The target is a DUF1858 domain-containing protein from Leptolinea.

Target sequence: MAFTLDTMIGTILDDPKAKEIIEQYTPRAYSDPMVGMIRGMTINNVLAMPQAALMGINREKAEKLLAELNSRMG

Starting antibody Fv, numbered sequentially along each chain: VH: QVQLVQSGAEVKKPGASVKVSCKASGYTFKSHLMNWVRQAPGQGLEWMGWIAPLFGVGNYAQKVQGRVTMTADTSTSTAYMDLRSLRSDDTAVYYCARLNDPRYTGYSLALDVWGQGTTVTVSS VL: DIVMTQTPLSLSVTPGQPASISCKSSQSLVTGSGYLKLYWYLQKPGQPPQLLIYEGSNRASGVPDRFSGSGSGTDFTLKISRVEAEDVGIYYCMQNLQHPLTFGQGTKVEIK

The predicted pose of the binder on its target:
């Protein structure tokens, strides 16, 4: 099953295979308190927040990450 | 001990509004999403949405989009669900339920603690 | 939306006998690495729902070992090896793979 912009962030982060990949890109994802606070949200929820642009998060970056995860987990 | 205590039963007429409160204790309120789930008489559970207290951002189920506002007051550790333009089919027990954060427990993404429920009756 | 379908909707059980409840999802609840996003809740008469099984097969704290969850893909089962009077209530499966969170219709378990 592929991850989408509507998959819960916690589901992505807790997936053992995804964790291996995400840690290569951004190890802070598992230690950053801010990331812990969004685990119940989707990527679409985060992109809709005013804070997204200040954090350097945008749709293009998110879609690229999901494509990489889905490609490498297949 | 983690506890969610909800406001008392409400009786409303169609077209009115209701605001249900959910006071949390025993955990870091602002760090968990608070979900709202309702149950019509003799029916199953229906997810309505959540409020993220830290960010002040809500996310609502399509069926109630436009009629519901979910808010949180972090100074009182209280979540609120305000449902407007009430209809008879909004008659239900309304529950608040905490989304688990595994940094504090082991049950990733479960609705692990529920309030006692608030009965809202909408009748003409 | 992921549709969750439970069978049976009602179950009448002689005390001490086993019970089995099926939950089927309209799409897989298993991630590419086999991680399950399926949960079971019990709602006893007059009470809010309480967590019973998380992530397919793991019992929540305080849940007796006569309860077991199993399944894969789109087909999930909750079993009670010996039904007791305190097990009466409505059982719901839930998915949290994606929004919206969705529940099965519920299975009412009664003692005969």
């Amino acid at each position: 099953m592929a991850f989408t912009l509507d998959t819960m962030i916690g589901t992505i982060l807790d997936d053992p295979k995804a964790k291996e990949i995400i840690e290569q890109y951004t190890p802070r994802a598992y230690s950053d308190p801010m990331v812990g606070m969004i685990r119940g949200m989707t990527i679409n929820n985060v992109l809709a927040m005013p804070q997204a642009a200040l954090m350097g998060i945008n749709r293009e970056k998110a879609e690229k990450l999901l494509a990489e995860l889905n490609s490498r987990m297949g | 001990q983690v506890q969610l205590v909800q406001s008392g039963a409400e009786v409303k007429k169609p077209g009115a509004s209701v605001k249900v409160s959910c006071k949390a204790s025993g955990y870091t309120f602002k760090s968990h999403l608070m979900n709202w789930v309702r149950q019509a008489p003799g029916q199953g559970l229906e997810w309505m949405g959540w409020i993220a207290p830290l960010f002040g951002v809500g996310n609502y189920a399509q069926k109630v989009q436009g009629r519901v506002t979910m808010t949180a007051d972090t100074s009182t550790s209280t979540a609120y669900m305000d449902l407007r333009s009430l209809r008879s089919d909004d008659t239900a027990v309304y529950y608040c339920a905490r989304l688990n954060d595994p940094r504090y427990t082991g049950y990733s993404l479960a609705l692990d603690v529920w309030g006692q429920g608030t009965t809202v009756t909408v009748s003409s | 939306d992921i549709v969750m379908t439970q069978t049976p909707l009602s179950l009448s059980v002689t005390p001490g006998q086993p019970a089995s409840i099926s939950c089927k999802s309209s799409q897989s609840l298993v991630t590419g690495s086999g991680y399950l996003k399926l949960y079971w809740y019990l709602q006893k008469p007059g009470q809010p729902p309480q967590l019973l099984i998380y992530e397919g097969s793991n019992r929540a704290s305080g849940v007796p070992d006569r309860f077991s969850g199993s399944g894969s893909g789109t087909d999930f089962t909750l079993k009670i090896s010996r039904v007791e009077a305190e097990d009466v209530g409505i059982y719901y499966c839930m998915q949290n793979l994606q929004h919206p969170l969705t529940f099965g219709q519920g299975t009412k378990v009664e003692i005969k």

All structures and effects on binding described here come from computation, not from experiment.

Step 1 makes VH L99->N, at a CDR-H3 leucine that rests against target G40. Predicted affinity is lower, and the starting design remains the parent sequence. The asparagine finds no stable partner, and VL S33 loses its hydrogen bond to target D15, so the cost may be partly indirect.

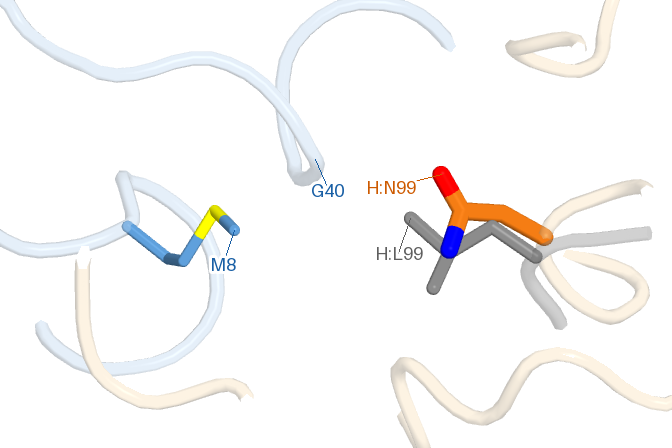
VH L99->N is shown with the old side chain in gray, the new one in orange, and target M8 and G40 in blue. In every panel, a dashed line is a polar contact in that particular model; some don't hold up in repeat predictions, and the text doesn't count them.

In step 2, VL Y35->R replaces a CDR-L1 tyrosine lying against target D14 and P16. The modelled interface deteriorates. Arginine touches D14 and hydrogen-bonds to its backbone but leaves P16, suggesting that a ring suits this patch better than a flexible, charged chain.

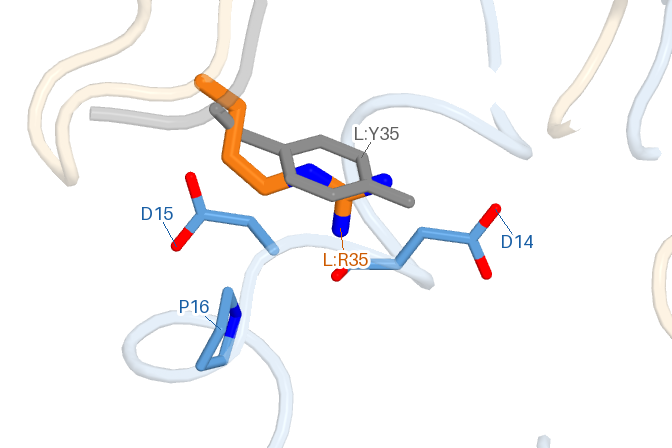
VL Y35->R is shown with target D14, D15 and P16.

Step 3 combines VH W50->S with VL G32->I and L97->H. The tryptophan covers target M41 and N45, the glycine grazes target M1, D15 and M73, and the leucine touches target M1 and pairs backbones with M8. The set is predicted to be damaging. VL I32 reaches target M73, and VL H97 keeps the backbone pairing while adding target T11, but VH S50 makes no lasting contact. Losing the large indole is a plausible cause, though it is not tested alone.

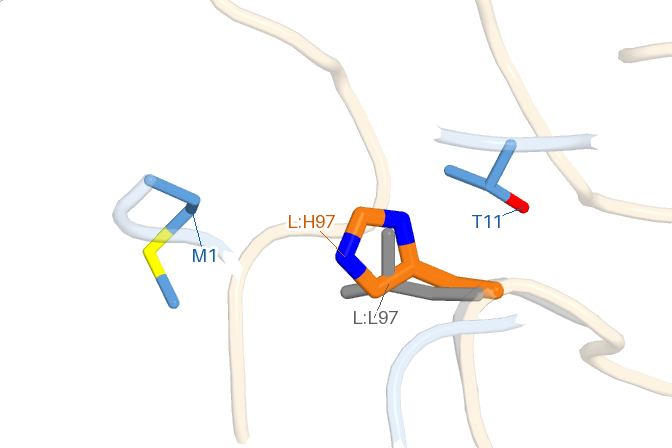
VL L97->H is shown with target M1 and T11.

Step 4, VH R103->D, reverses the charge of a CDR-H3 residue that touches target G36 and hydrogen-bonds to the P33 backbone. Predicted affinity is essentially unchanged, and the parent sequence is retained. Aspartate keeps neither contact, which implies that they contribute little.

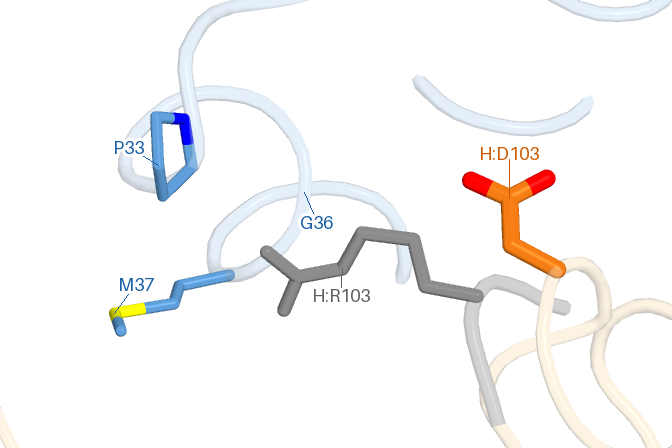
VH R103->D is shown with target P33, G36 and M37.

Step 5 introduces VH S108->E and L109->Q with VL Y35->R. The serine hydrogen-bonds to target D14 and R39, the leucine meets target M8 and G10, and the tyrosine lies on target D14 and P16. Predicted affinity is lower. Salt bridges join VH E108 to target R39 and VL R35 to target D14, but the glutamate also sits near D14, and VH Q109 retains only M8. Charge repulsion and the loss of CDR-L1 hydrogen bonds to target D15 may outweigh the new pairs.

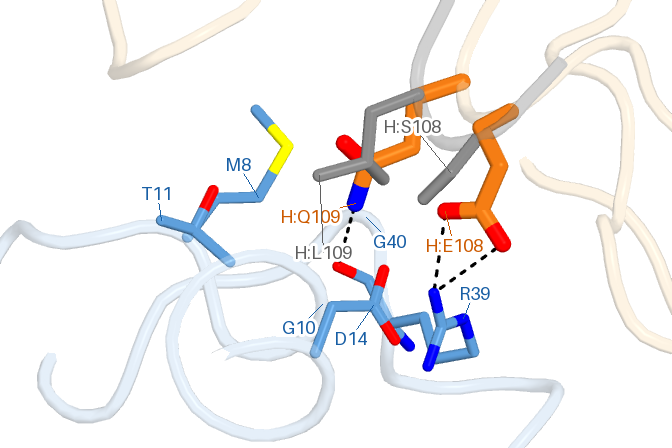
VH L109->Q and S108->E are shown with target M8, G10, D14 and R39.

Step 6 makes VH F55->S, L99->V and R103->V. The CDR-H2 phenylalanine nestles among target M34, M37, I38, M41 and M49, while the leucine contacts target G40 and the arginine target P33 and G36. The modelled interface deteriorates sharply. No reliable binding orientation emerges, so new contacts cannot be assigned. Removing the ring from its hydrophobic cluster is the likeliest explanation, but the other mutations may contribute.

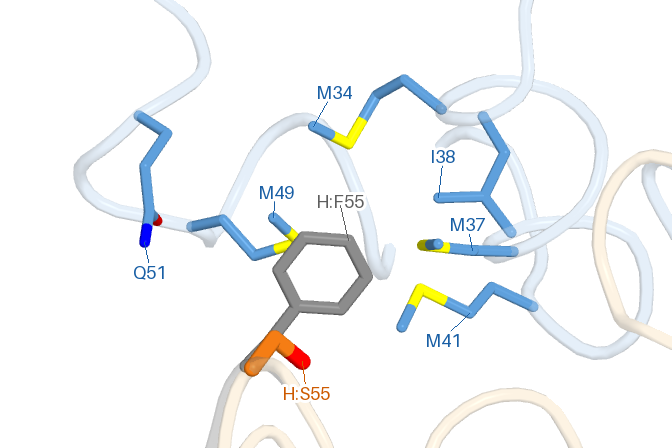
VH F55->S is overlaid on the parent's pose, with target M34, M37, I38, M41 and M49.

Step 7 joins VH L109->N to VL N96->V and H99->Y. All three original residues touch target M8; the leucine also meets G10, and the histidine meets T42 and hydrogen-bonds to the G40 backbone. The modelled interface improves, and this variant becomes the parent sequence. VL Y99 preserves the histidine's interactions, whereas VH N109 and VL V96 only brush the target. Contacts are lost rather than gained, so they do not explain the result.

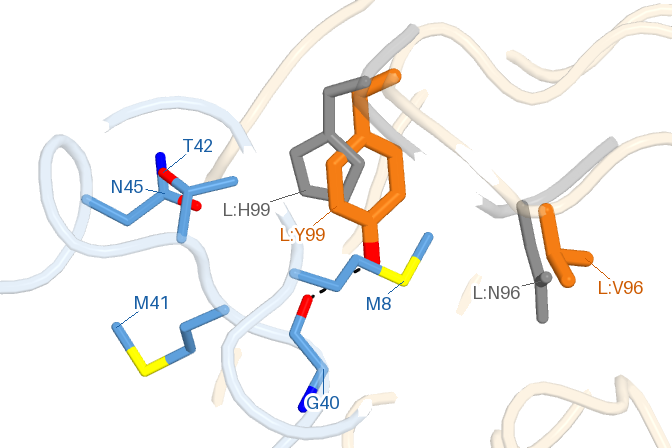
VL H99->Y and N96->V are shown with target M8, G40 and T42.

In step 8, VL E55->Y replaces a CDR-L2 glutamate with no consistent target contact. The mutation is predicted to be advantageous and is carried forward. Tyrosine lies against target D14 and hydrogen-bonds to it, while VH S31 and L33 gain contacts with target M37. A neutral hydrogen-bond donor probably suits the neighborhood of an aspartate better than another acid does.

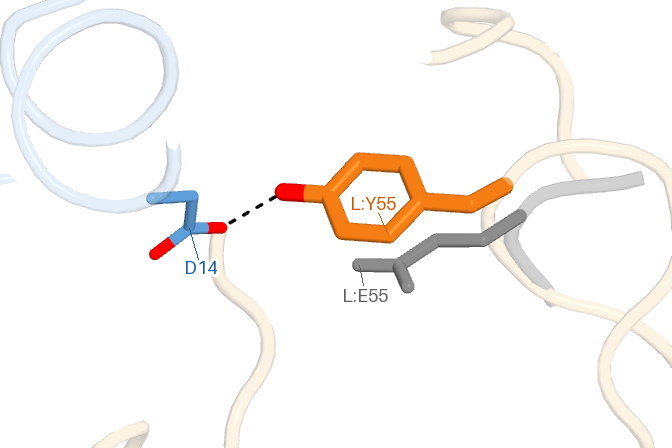
VL E55->Y is shown with target D14.

Step 9 tests VH S31->G, V57->Q and P102->R. The serine pairs backbones with target M37, the valine touches target M49, and the proline rests on target V35 and R39. Predicted affinity barely moves, and the mutations are not kept. VH G31 loses the pairing, VH Q57 adds target M41, and VH R102 forms a salt bridge with target D14 while approaching the positive R39. Gains and losses may cancel.

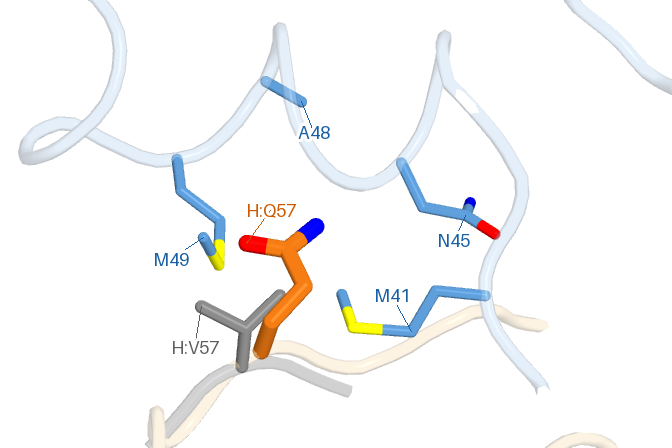
VH V57->Q is shown with target M41, N45, A48 and M49.

Step 10 combines VH R103->I with VL G32->R and L101->G. The glycine now shares a backbone hydrogen bond with target M1, while the arginine skims target Y30 to P33 and the leucine skims target M8. Predicted affinity is much lower. VL R32 reaches target A2, N70 and M73, but CDR-L1 loses hydrogen bonds to target M1 and D15; the other two sites remain marginal. A disturbed loop, or lost internal support from VL L101, could be responsible.

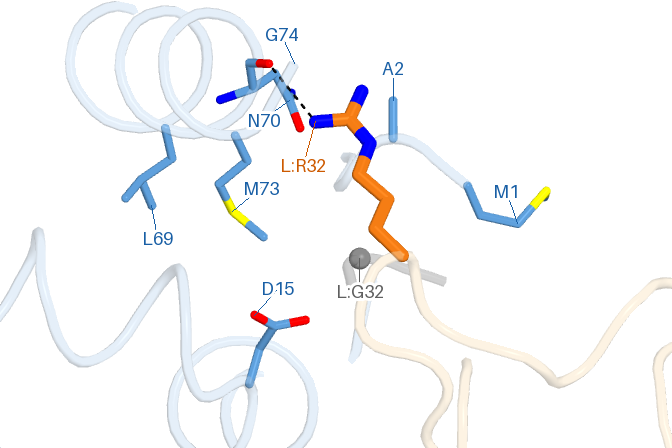
VL G32->R is shown with target M1, A2, D15, N70 and M73.

Step 11 makes VH K30->R and P102->A with VL S28->F. The lysine grazes target M34 and M37, the proline contacts target V35 and R39, and the serine has no regular partner. The set is predicted to be tolerated, without displacing the parent sequence. VH A102 still meets R39 and the other new residues scarcely reach the target, which may be why so little changes.

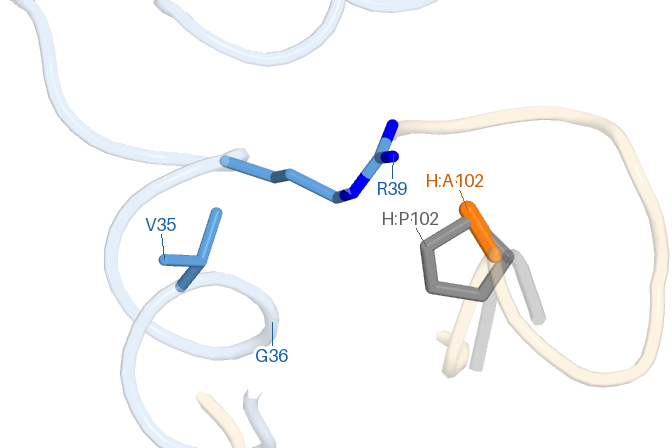
VH P102->A is shown with target V35, G36 and R39.

Step 12 introduces VH A52->D and F55->Y with VL Y55->L. Both VH residues touch target M37, the phenylalanine also reaching M41 and M49, and the VL tyrosine bonds to target D14. The modelled interface deteriorates greatly. VH D52 lies against M41, VH Y55 keeps only M37 and M49, and VL L55 loses D14. Placing a carboxylate in the methionine patch and removing the tyrosine's hydrogen bond are both plausible costs.

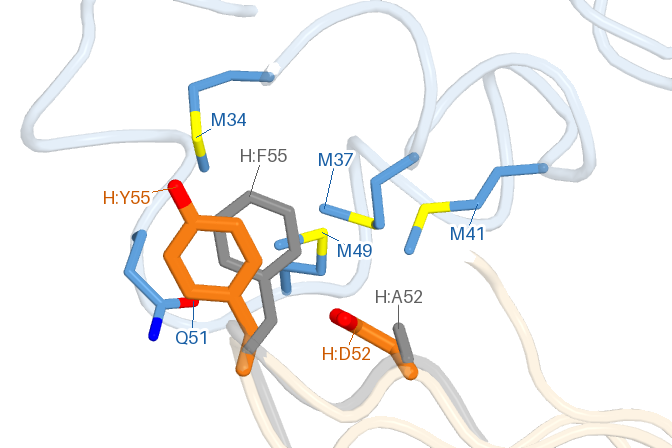
VH F55->Y and A52->D are shown with target M34, M37, M41 and M49.

Step 13 comprises VL S33->Y, V96->W and L101->V. The serine hydrogen-bonds to target D15 and touches K17, while the two CDR-L3 residues lightly brush target M8. The combination is predicted to be severely damaging. The Fv cannot be placed on the target with confidence. One or both new rings may crowd the interface, but no contacts are available to confirm this.

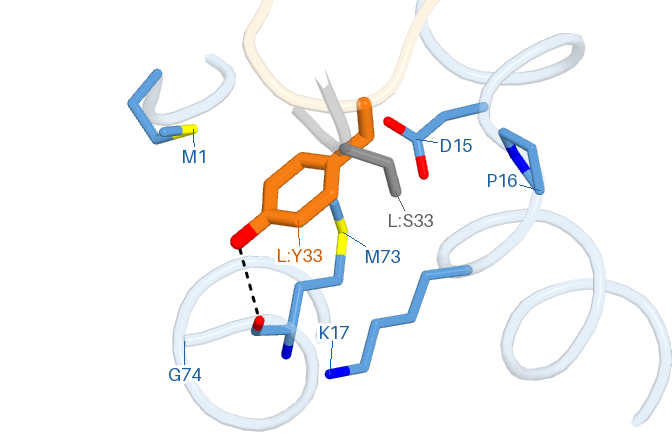
VL S33->Y is shown with target D15, P16 and K17.

Step 14 makes VL S33->N, Y35->F and Y99->I. In that order, the original residues contact target D15 and K17, target P16, and target M8, G40 and T42. Predicted affinity is about the same, so the parent sequence stays. Asparagine still bonds to D15, phenylalanine spans D14 to P16, and isoleucine keeps M8 and T42 without the hydrogen bond to G40. Each replacement seems to preserve enough of its predecessor's role.

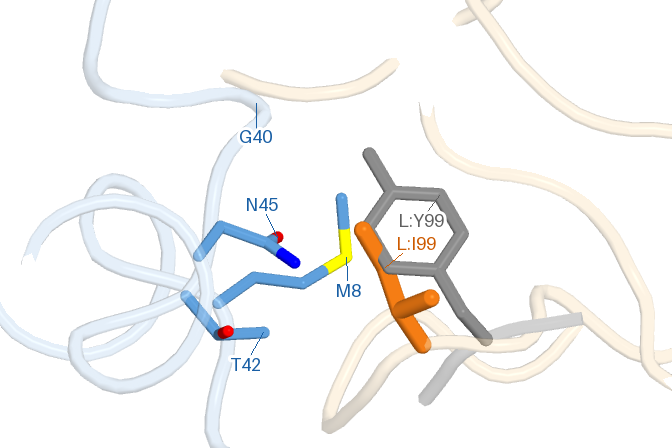
VL Y99->I is shown with target M8, G40, T42 and N45.

Step 15 groups VL Y35->F, Y55->R and Q98->G, at residues that respectively touch target P16, bond to target D14 and graze target M8. Predicted affinity is far lower. VL F35 moves onto D14, while neither VL R55 nor G98 holds a contact. Because the phenylalanine was tolerated in step 14, suspicion falls on the loss of VL Y55, although glycine could also loosen CDR-L3.

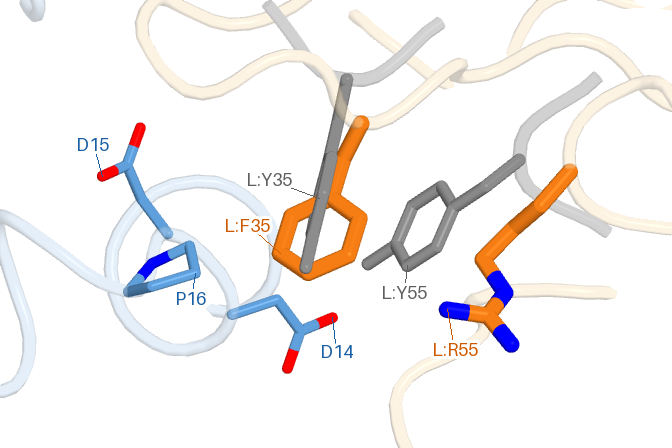
VL Y35->F and Y55->R are shown with target D14, D15 and P16.

In step 16, VH N100->P replaces a CDR-H3 asparagine that only just reaches target G36. The modelled interface deteriorates. Proline makes no persistent contact, and VH S108 loses interactions with target G10, D14 and R39. The restricted proline backbone may reshape the loop unfavorably in this sequence context.

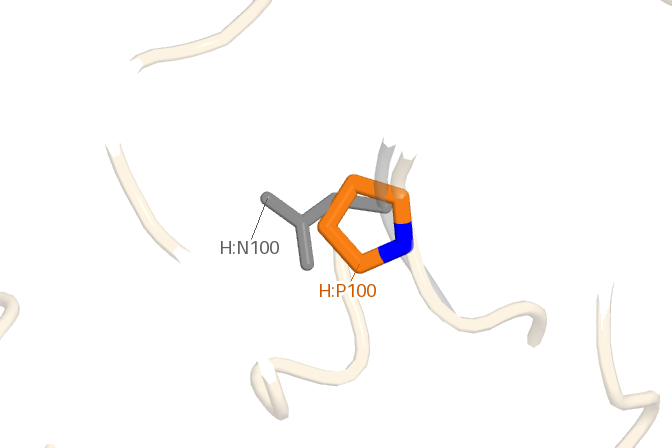
VH N100->P is shown, with no target residue near enough to draw.

Step 17 combines VH N100->P with VH L33->V and L99->S. VH L33 lies against target M37, G40 and M41, while L99 skims target G36 and G40 and N100 skims G36. Predicted affinity is higher, and all three mutations are adopted. The new residues make little or no contact, but the Fv shifts, bringing VH F55 onto target M34 and I38 and VH V57 onto target A48. The smaller side chains may accommodate the proline and let CDR-H2 settle into the hydrophobic patch, though their separate effects are unknown.

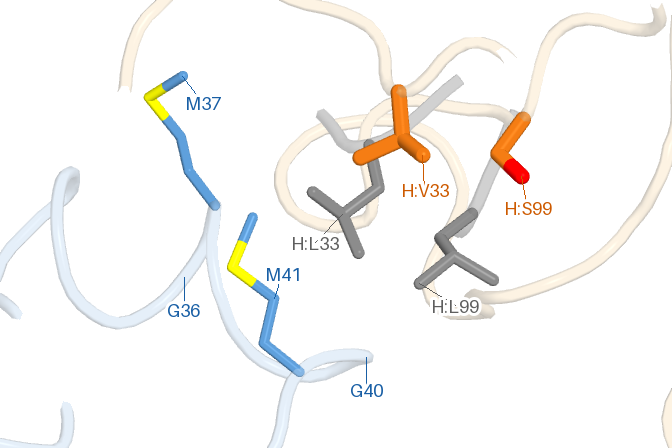
VH L33->V and L99->S are shown with target G36, M37, G40 and M41.

The step 17 variant is the best overall, with a confidently modelled interface and much higher predicted affinity than the start. It carries VH L33->V, L99->S, N100->P and L109->N, together with VL E55->Y, N96->V and H99->Y.

Final sequence: VH: QVQLVQSGAEVKKPGASVKVSCKASGYTFKSHVMNWVRQAPGQGLEWMGWIAPLFGVGNYAQKVQGRVTMTADTSTSTAYMDLRSLRSDDTAVYYCARSPDPRYTGYSNALDVWGQGTTVTVSS VL: DIVMTQTPLSLSVTPGQPASISCKSSQSLVTGSGYLKLYWYLQKPGQPPQLLIYYGSNRASGVPDRFSGSGSGTDFTLKISRVEAEDVGIYYCMQVLQYPLTFGQGTKVEIK

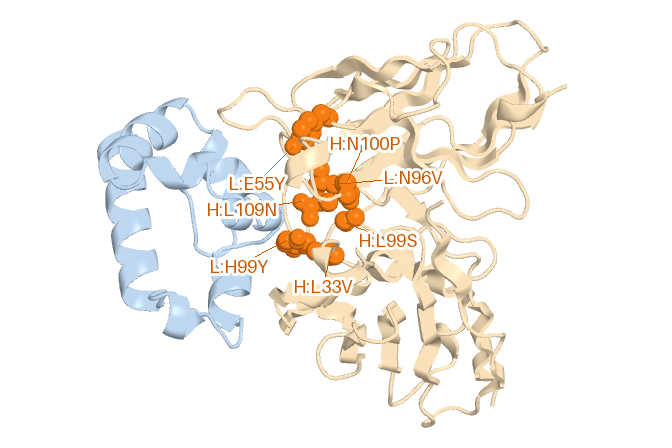
The final complex is shown with the target in pale blue, the Fv in pale orange, and side chains that differ from the start as orange spheres.

Against this target, the predictions favor hydrophobic cover for its methionine-rich surface. VH F55 sits among target M34, M37, I38, M41 and M49, supported by a second aromatic, VH W50, on target M41 and N45, and by the aliphatic VH L54 and V57. Nearby, target M8 and T42 suit a sizeable side chain at VL 99, where tyrosine also bonds to the target G40 backbone, as does VH N109. VH P102 and R103 touch the target but appear more open to substitution.

At the acidic target D14 and D15, the predictions favor neutral residues: a small polar one at VL 33, a ring at VL 35 and tyrosine at VL 55. That tyrosine is the only gain isolated to one mutation, although neither it nor VL Y35 is a main contact in the shifted final pose.

The predictions argue against arginine at VL 35 and, less certainly because the mutations came in groups, against serine in place of the CDR-H2 aromatics, acids at VH 52 or 108, arginine or leucine at VL 55, and bulky residues at VL 32, 33 or 96. No variant with a new salt bridge has higher predicted affinity than its parent. Proline at VH 100 is disfavored alone but favored alongside smaller residues at VH 33 and 99, so these positions are best designed together.